Nanobody variants against a bacterial DUF4325 domain-containing protein

Target, a bacterial DUF4325 domain-containing protein (possibly one domain of it): MRIELKKFGNNLSSRPAGKEAYLSARAYILPKDKNEKVEIDFTGVDVLTPSWADEFLTPIKKEFGDNLVLLPSNNVTIKSTLEFLEEIK

Starting nanobody, numbered sequentially along the chain: EVQLVESGGGLVQPGRSLTLSCAASGSISSFNGMGWYRQAPGKQRELVAAIMYEYAAYADSVKGRFTISRDNAKNSIYLQMNSLRPEDTALYYCARRDLGIYSRRYWGQGTQVTVSS

A model of the two together, with the target as the first chain:
């Protein structure tokens, strides 16, 4: 399963929006089988903030563990956010 | 090139408060992850608090006692340290991560905090 984050917008910057995106993905996109791989595609996203990412990615990581795969991005703001979240865990 | 200068350290009694400041020589942006680290003698440097945008995170040992904040207009971050304990004794460093593919972290020289009777 590949999730294109650009379908939620290209400026992913608010905690409430991140929570709504997660609830939508849980209802309609994420596989019921937690052993299935889930790939996150950052293509087309201009901004990803720690608040949005924490509401969307953190619960998916808890549910899917090592089956959650974050695809590489050359966007420096996305890389900075992901590095920040990794450092504080 | 970014330079970071910490200030506000000192000797205080247990239960007292201090505010640390870190001034950056250039503009800081919300995408510059910044934080406070500390190192006690004989121990590894550890994260105390970090901030990026409006997201702040804290080490478990300081939650509820320490508060990180950022003032972009003054190119500064702060650490309010309340209810200080002897185990908070350490050299406190400000850190900033650059934006870019080859991002690197910049460190200040540190400010000493000593909590002792």
């Amino acid at each position: 399963m590949r999730i294109e984050l650009k379908k939620f917008g290209n400026n992913l910057s608010s905690r409430p929006a991140g929570k709504e995106a997660y609830l939508s993905a849980r209802a309609y996109i994420l596989p019921k089988d937690k052993n299935e791989k889930v790939e996150i595609d950052f293509t087309g996203v201009d901004v990803l903030t720690p608040s949005w990412a924490d509401e969307f990615l953190t619960p998916i990581k808890k549910e899917f563990g090592d089956n959650l795969v974050l695809l590489p991005s050359n966007n420096v703001t996305i890389k900075s956010t992901l590095e920040f979240l990794e450092e504080i865990k | 090139e970014v330079q970071l200068v910490e200030s506000g350290g000192g000797l205080v009694q247990p239960g007292r408060s201090l505010t640390l400041s870190c001034a950056a020589s250039g503009s800081i942006s919300s995408f510059n992850g910044m934080g406070w680290y500390r190192q006690a003698p004989g121990k590894q440097r550890e994260l105390v608090a970090a901030i990026m945008y409006e997201y702040a995170a804290y080490a478990d040992s300081v939650k509820g006692r320490f508060t990180i904040s950022r003032d972009n207009a003054k190119n500064s971050i702060y650490l309010q340290m309340n209810s200080l304990r002897p185990e908070d004794t350490a050299l406190y460093y400000c850190a900033r991560r650059d934006l870019g593919i080859y991002s690197r972290r910049y460190w200040g020289q540190g400010t000493q905090v000593t909590v002792s009777s």

All structures and binding outcomes here are computed predictions, ranked by a model's score rather than measured.

1. The first step makes R97K and L99Y in the binder's CDR3. R97 forms a salt bridge with target E87, while L99 only grazes target S80. The pair ranks better than the start and is carried forward. K97 keeps the salt bridge, and Y99 lies against target S80, E83 and F84 and hydrogen-bonds to E87, although binder M52 loses target T81. Tyrosine plausibly helps by covering the helix with a ring that carries a hydrogen-bond donor, but neither mutation is tested alone.

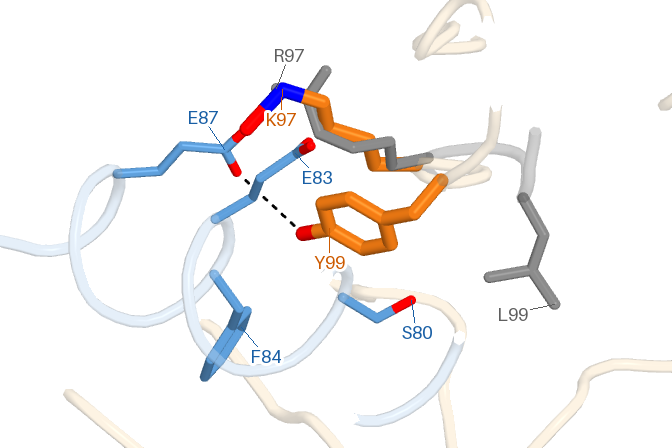
R97K and L99Y beside target S80, E83, F84 and E87, with the old binder laid onto the new pose, old side chains gray, new ones orange and target residues blue. Throughout, dashed lines are the polar contacts of just the one model drawn; the description keeps to bonds found in a majority of the models.

2. F31V shrinks a CDR1 side chain that rests against target T49, T77 and S80. Predicted binding is about unchanged, and the best design so far keeps F31. Valine manages only a glancing contact with target S80, which suggests that the ring's wider reach adds little at this stage, provided a nonpolar residue takes its place.

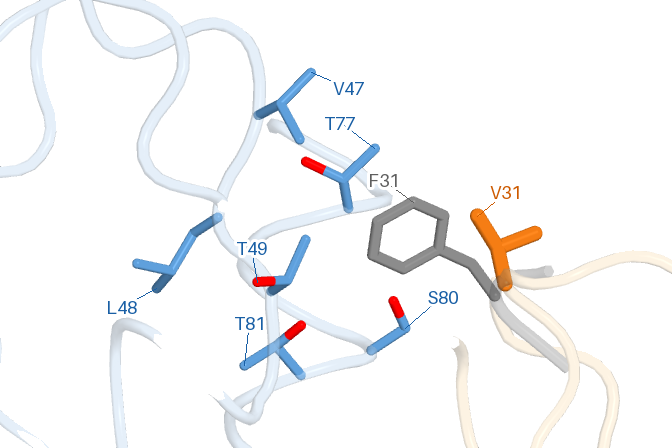
F31V with target V47, L48, T49, T77, S80 and T81.

3. G33V in CDR1 comes with A57M in CDR2. G33 sits at the edge of target F84, and A57 contacts target I88. The modelled interaction gets weaker, so both are dropped. V33 now meets F84 and M57 still meets I88, while binder F31 and M52 gain target V76 and T81, respectively. However, binder L47 loses target I88, A50 loses F84, and Y55 loses R15. The added bulk may prop the surfaces apart, though either mutation could be responsible.

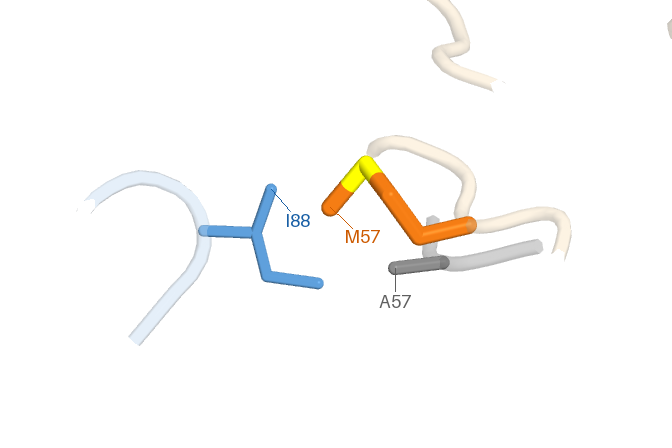
A57M next to target I88.

4. Y55R replaces the CDR2 tyrosine that nestles among target R15, P50, D54, F84, L85 and I88 and hydrogen-bonds to that aspartate. The variant is predicted to bind far more weakly, and Y55 stays. The model cannot place this binder reliably, so there are no new contacts to read. A flexible, charged chain is probably a poor substitute for a ring in this largely nonpolar site, especially near the positive target R15.

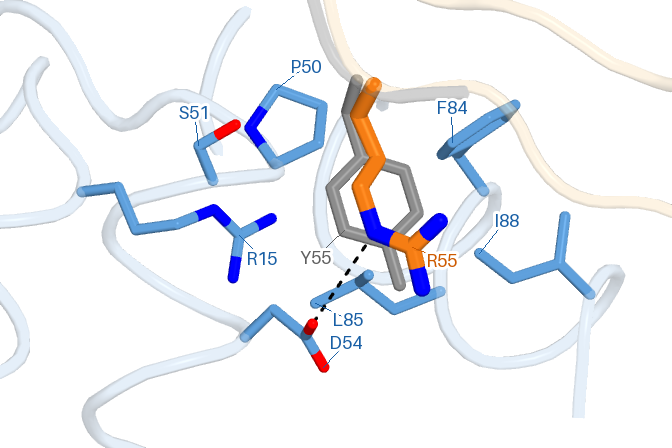
Y55R amid target R15, P50, S51, D54, F84, L85 and I88.

5. A57D changes the small CDR2 residue lying against target I88. It is inferior by the score and is not kept. Aspartate still reaches I88, but the hydrogen bonds from binder Y55 to target D54 and from binder S103 to target E83 disappear. A carboxylate is costly to strip of water beside an isoleucine, and accommodating it may shift the binder enough to break those bonds.

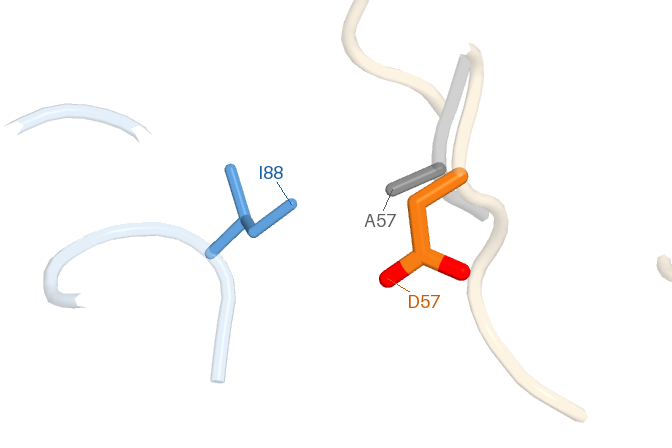
A57D next to target I88.

6. I51F and Y53R alter CDR2 together. I51 is only just in reach of target F84, and Y53 leans on target T49. This variant ranks far worse and is set aside. With no dependable model of the complex, the cause is uncertain: a ring at 51 could distort the loop, arginine could be a poor partner for T49, or both.

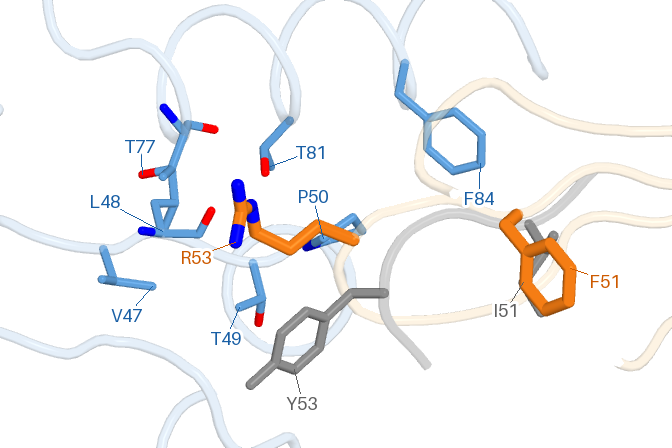
I51F and Y53R laid onto the earlier design's pose, near target residues including T49, P50 and F84.

7. Y55N is paired with S103R in CDR3. Y55 occupies the site around target P50, D54 and F84, and S103 hydrogen-bonds to target E83. Predicted binding is much weaker, and neither mutation is retained. The binder's position becomes uncertain. Asparagine can form hydrogen bonds but lacks the ring's broad surface, a likely problem given step 4, although S103R may contribute.

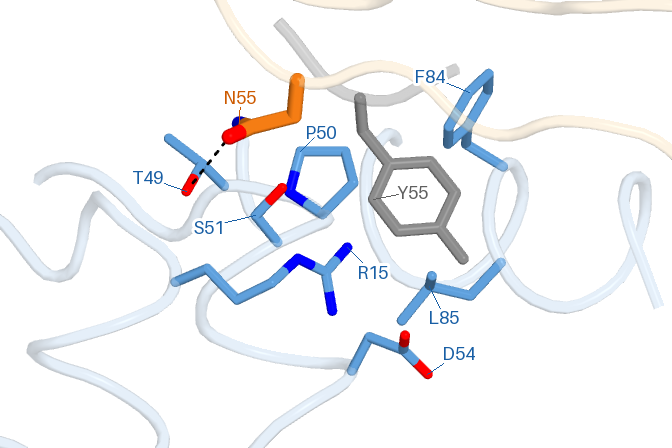
Y55N with target R15, T49, P50, S51, D54, F84 and L85.

8. F31L and I101V are both nonpolar swaps. F31 contacts target T49, T77 and S80, whereas I101 in CDR3 has no regular partner on the target. The result is roughly a tie, leaving the best design so far as it is. L31 retains only target T77, and V101 remains unengaged. As in step 2, position 31 seems to tolerate a smaller hydrophobic residue.

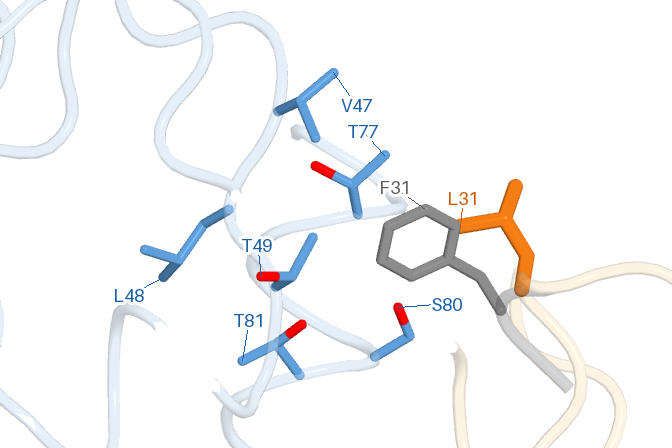
F31L with target V47, L48, T49, T77, S80 and T81.

9. Y99R and S103I both fall in CDR3. Y99 covers target S80, E83 and F84 and hydrogen-bonds to E87, while S103 hydrogen-bonds to E83. Together they rank worse and are discarded. R99 merely brushes target T77 and S80, I103 makes no lasting contact, and binder Y55 loses target L85. The lost ring contacts and hydrogen bonds probably explain the decline. Despite the nearby glutamates, the new arginine forms no salt bridge.

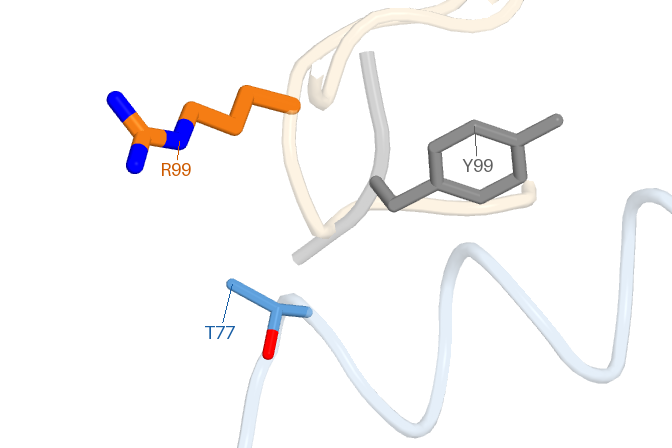
Y99R near target T77, with the old binder laid onto the new pose.

10. Y55P and R105F replace the CDR2 ring beside target P50, D54 and F84 and the CDR3 arginine that pairs with target E87. The modelled interaction gets far weaker, so both original residues stay. No trustworthy binding geometry emerges. Proline removes the aromatic surface and constrains the backbone, and phenylalanine cannot form a salt bridge; either could account for the loss.

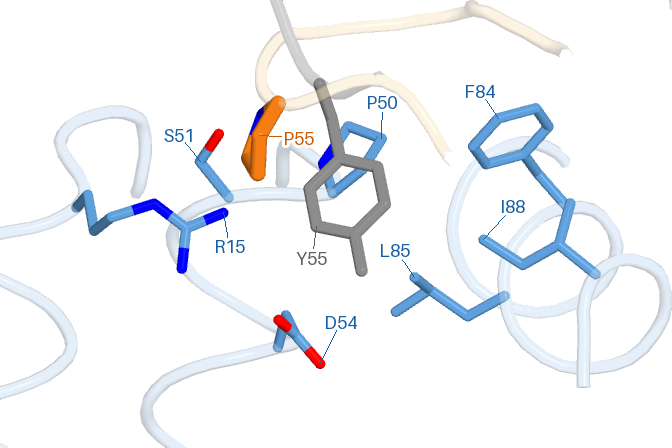
Y55P laid onto the earlier design's pose, with target R15, P50, S51, D54, F84, L85 and I88.

11. E54D shortens an acidic residue in the binder's CDR2 that only skims target S51. The variant is predicted to bind more tightly and becomes the best design so far. Binder D54 now hydrogen-bonds to S51. Since the charge is unchanged, the likely reason is geometry: the shorter, less flexible chain holds its carboxylate where the serine can donate to it.

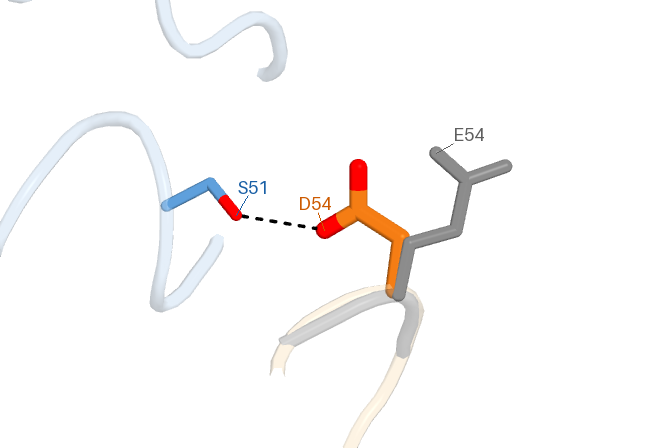
Binder E54D beside target S51.

12. F31D puts an acid in place of the CDR1 ring touching target T49, T77 and S80. It ranks worse, and F31 remains. Aspartate finds no consistent partner. Given that valine and leucine are tolerated, this patch appears to prefer nonpolar surface to a small charged group that favors water.

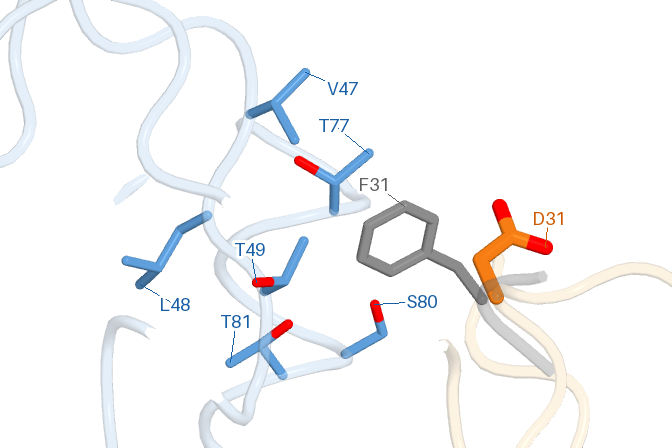
F31D with target V47, L48, T49, T77, S80 and T81.

13. F31L returns, now with binder D54G. F31 sits against target T49, T77 and S80, and binder D54 hydrogen-bonds to target S51. By the score the pair is far inferior, and it is rejected. L31 holds only T77, and G54 falls out of contact. The near tie with F31L in step 8 makes D54G the likelier cause, through the lost bond and perhaps a looser loop, but it is not isolated here.

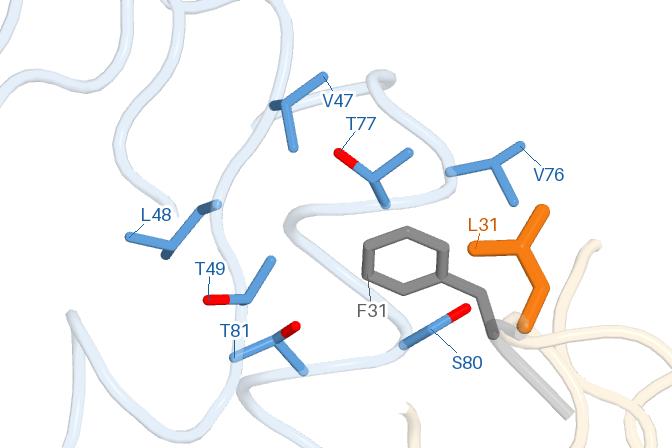
F31L with target V47, L48, T49, V76, T77, S80 and T81.

14. M52D changes the CDR2 methionine lodged among target P50, S80 and F84. Modelled binding weakens sharply, so methionine is kept. The variant cannot be positioned with confidence. Methionine's pliable, nonpolar chain suits proline and phenylalanine surfaces, whereas aspartate would probably leave a gap and bury an unpaired charge.

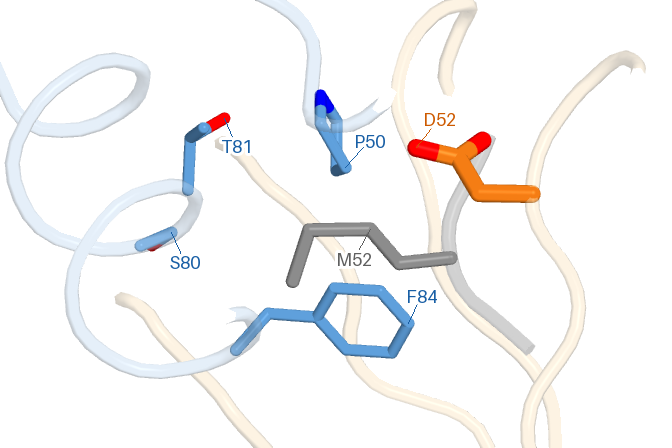
M52D among target P50, S80, T81 and F84.

15. Binder D54L and Y55L put adjacent leucines in CDR2. The aspartate hydrogen-bonds to target S51, while the tyrosine contacts target R15, P50, S51, F84, L85 and I88 and hydrogen-bonds to target D54. The design ranks far worse and goes no further. Its placement is again unreliable. Leucine side chains can make neither hydrogen bond, so hydrophobicity alone seems insufficient across these positions.

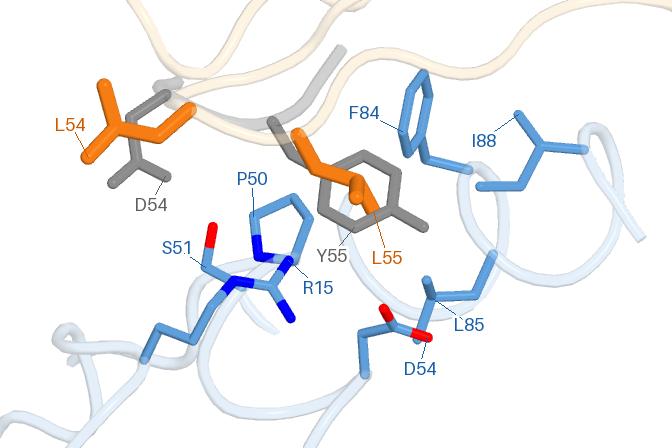
Binder D54L and Y55L with target R15, P50, S51, D54, F84, L85 and I88.

16. I101E and Y102S change CDR3 residues that have no persistent contact with the target. The modelled interaction gets stronger, and both join the best design so far. Neither new residue has a steady partner either, so the contacts do not explain the gain. More polar side chains might suit an exposed stretch of loop, but that is conjecture.

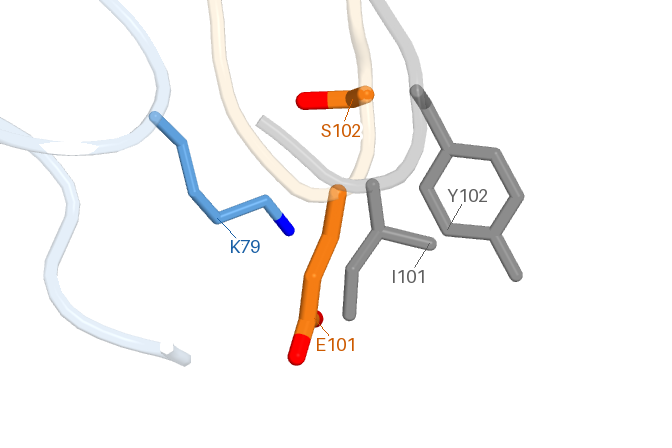
I101E and Y102S shown with target K79.

17. F31L is combined with Y99L. In the best design so far, F31 spans target V47, L48, T49, T77 and S80, and Y99 lies on target S80, E83 and F84 with its hydrogen bond to E87. The pair is predicted to bind more weakly and is not adopted. L31 keeps only T77, and L99 scarcely reaches S80. Binder M52 gains target T81, Y53 gains P50, and Y55 trades L85 for S51. Losing Y99 is a plausible cause, consistent with steps 1 and 9, though F31 also has more to lose now.

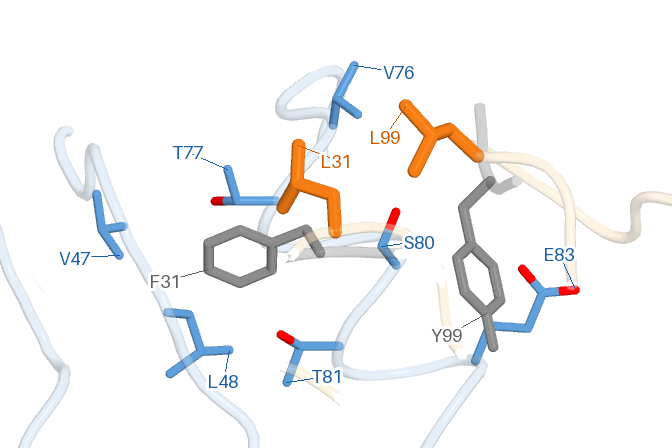
F31L and Y99L with target V47, L48, V76, T77, S80, T81 and E83.

18. F31H and I51F alter the CDR1 ring spanning target V47, L48, T49, T77 and S80 and the CDR2 isoleucine at the fringe of target F84. They rank far worse, and neither is kept. H31 only brushes target V76 and S80, F51 stays marginal to F84, and binder Y53 gains target P50. Histidine may be too polar for its patch, and the added bulk at 51 may disturb the binder itself.

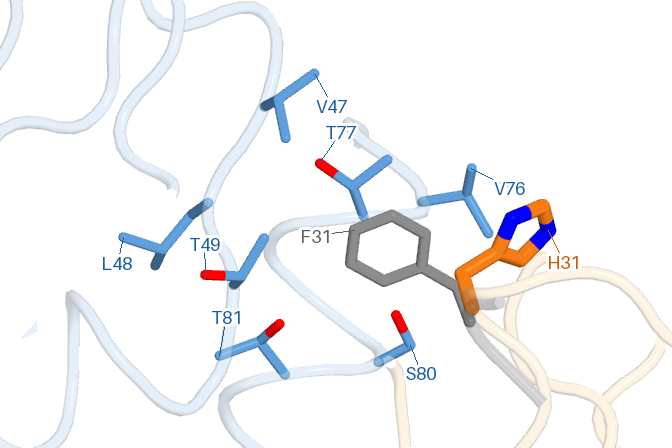
F31H with target V47, L48, T49, V76, T77, S80 and T81.

19. I51Y alone replaces that same isoleucine, with its faint contact to target F84. Predicted binding is far weaker, so I51 stays. Tyrosine makes equally little contact, while binder F31 loses target T49 and T77 and binder Y55 loses target L85. These indirect losses suggest that a ring at 51 displaces the neighboring loops, which also fits both variants containing I51F.

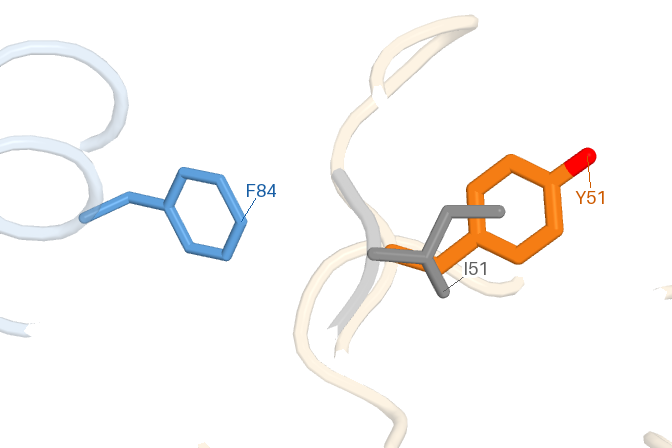
I51Y near target F84.

The best design overall comes from step 16 and carries E54D, R97K, L99Y, I101E and Y102S. It ranks far better than the start, and its interface is predicted with moderate confidence.

Final sequence: EVQLVESGGGLVQPGRSLTLSCAASGSISSFNGMGWYRQAPGKQRELVAAIMYDYAAYADSVKGRFTISRDNAKNSIYLQMNSLRPEDTALYYCARKDYGESSRRYWGQGTQVTVSS

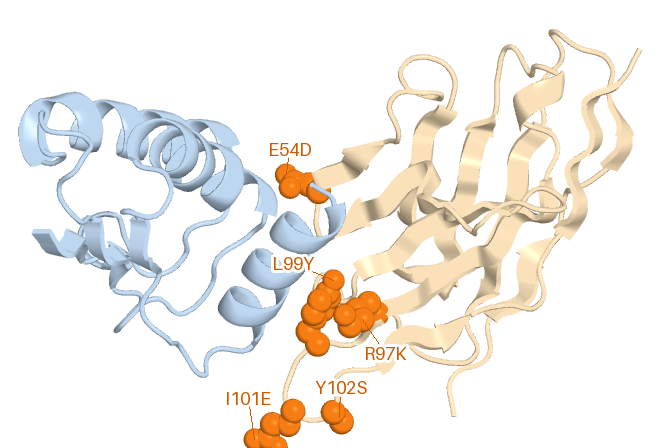
The whole final complex, with the target pale blue, the binder pale orange and side chains that differ from the start as orange spheres.

The predictions favor a binder that covers the nonpolar surface around target P50, F84, L85 and I88. CDR2 does much of this through a flexible hydrophobic M52 and an aromatic Y55, flanked by small alanines at 50 and 57. Every variant lacking Y55 ranks far worse, although its hydrogen bond to target D54 is not seen in the final model. Alongside, binder Y53 rests on target T49, and a short acid at binder position 54 suits target S51.

In CDR3, the favored arrangement is a tyrosine at 99 lying along the target helix, with positive side chains at 97 and 105 pairing with target E87. Polar residues at 101 and 102 are favored together, for unclear reasons. Binder position 31 prefers a nonpolar side chain, with some latitude in size. The predictions argue against aspartate at binder positions 31, 52 or 57, aromatic rings at 51, enlarging 33 and 57 together, and giving up the tyrosines at 55 and 99.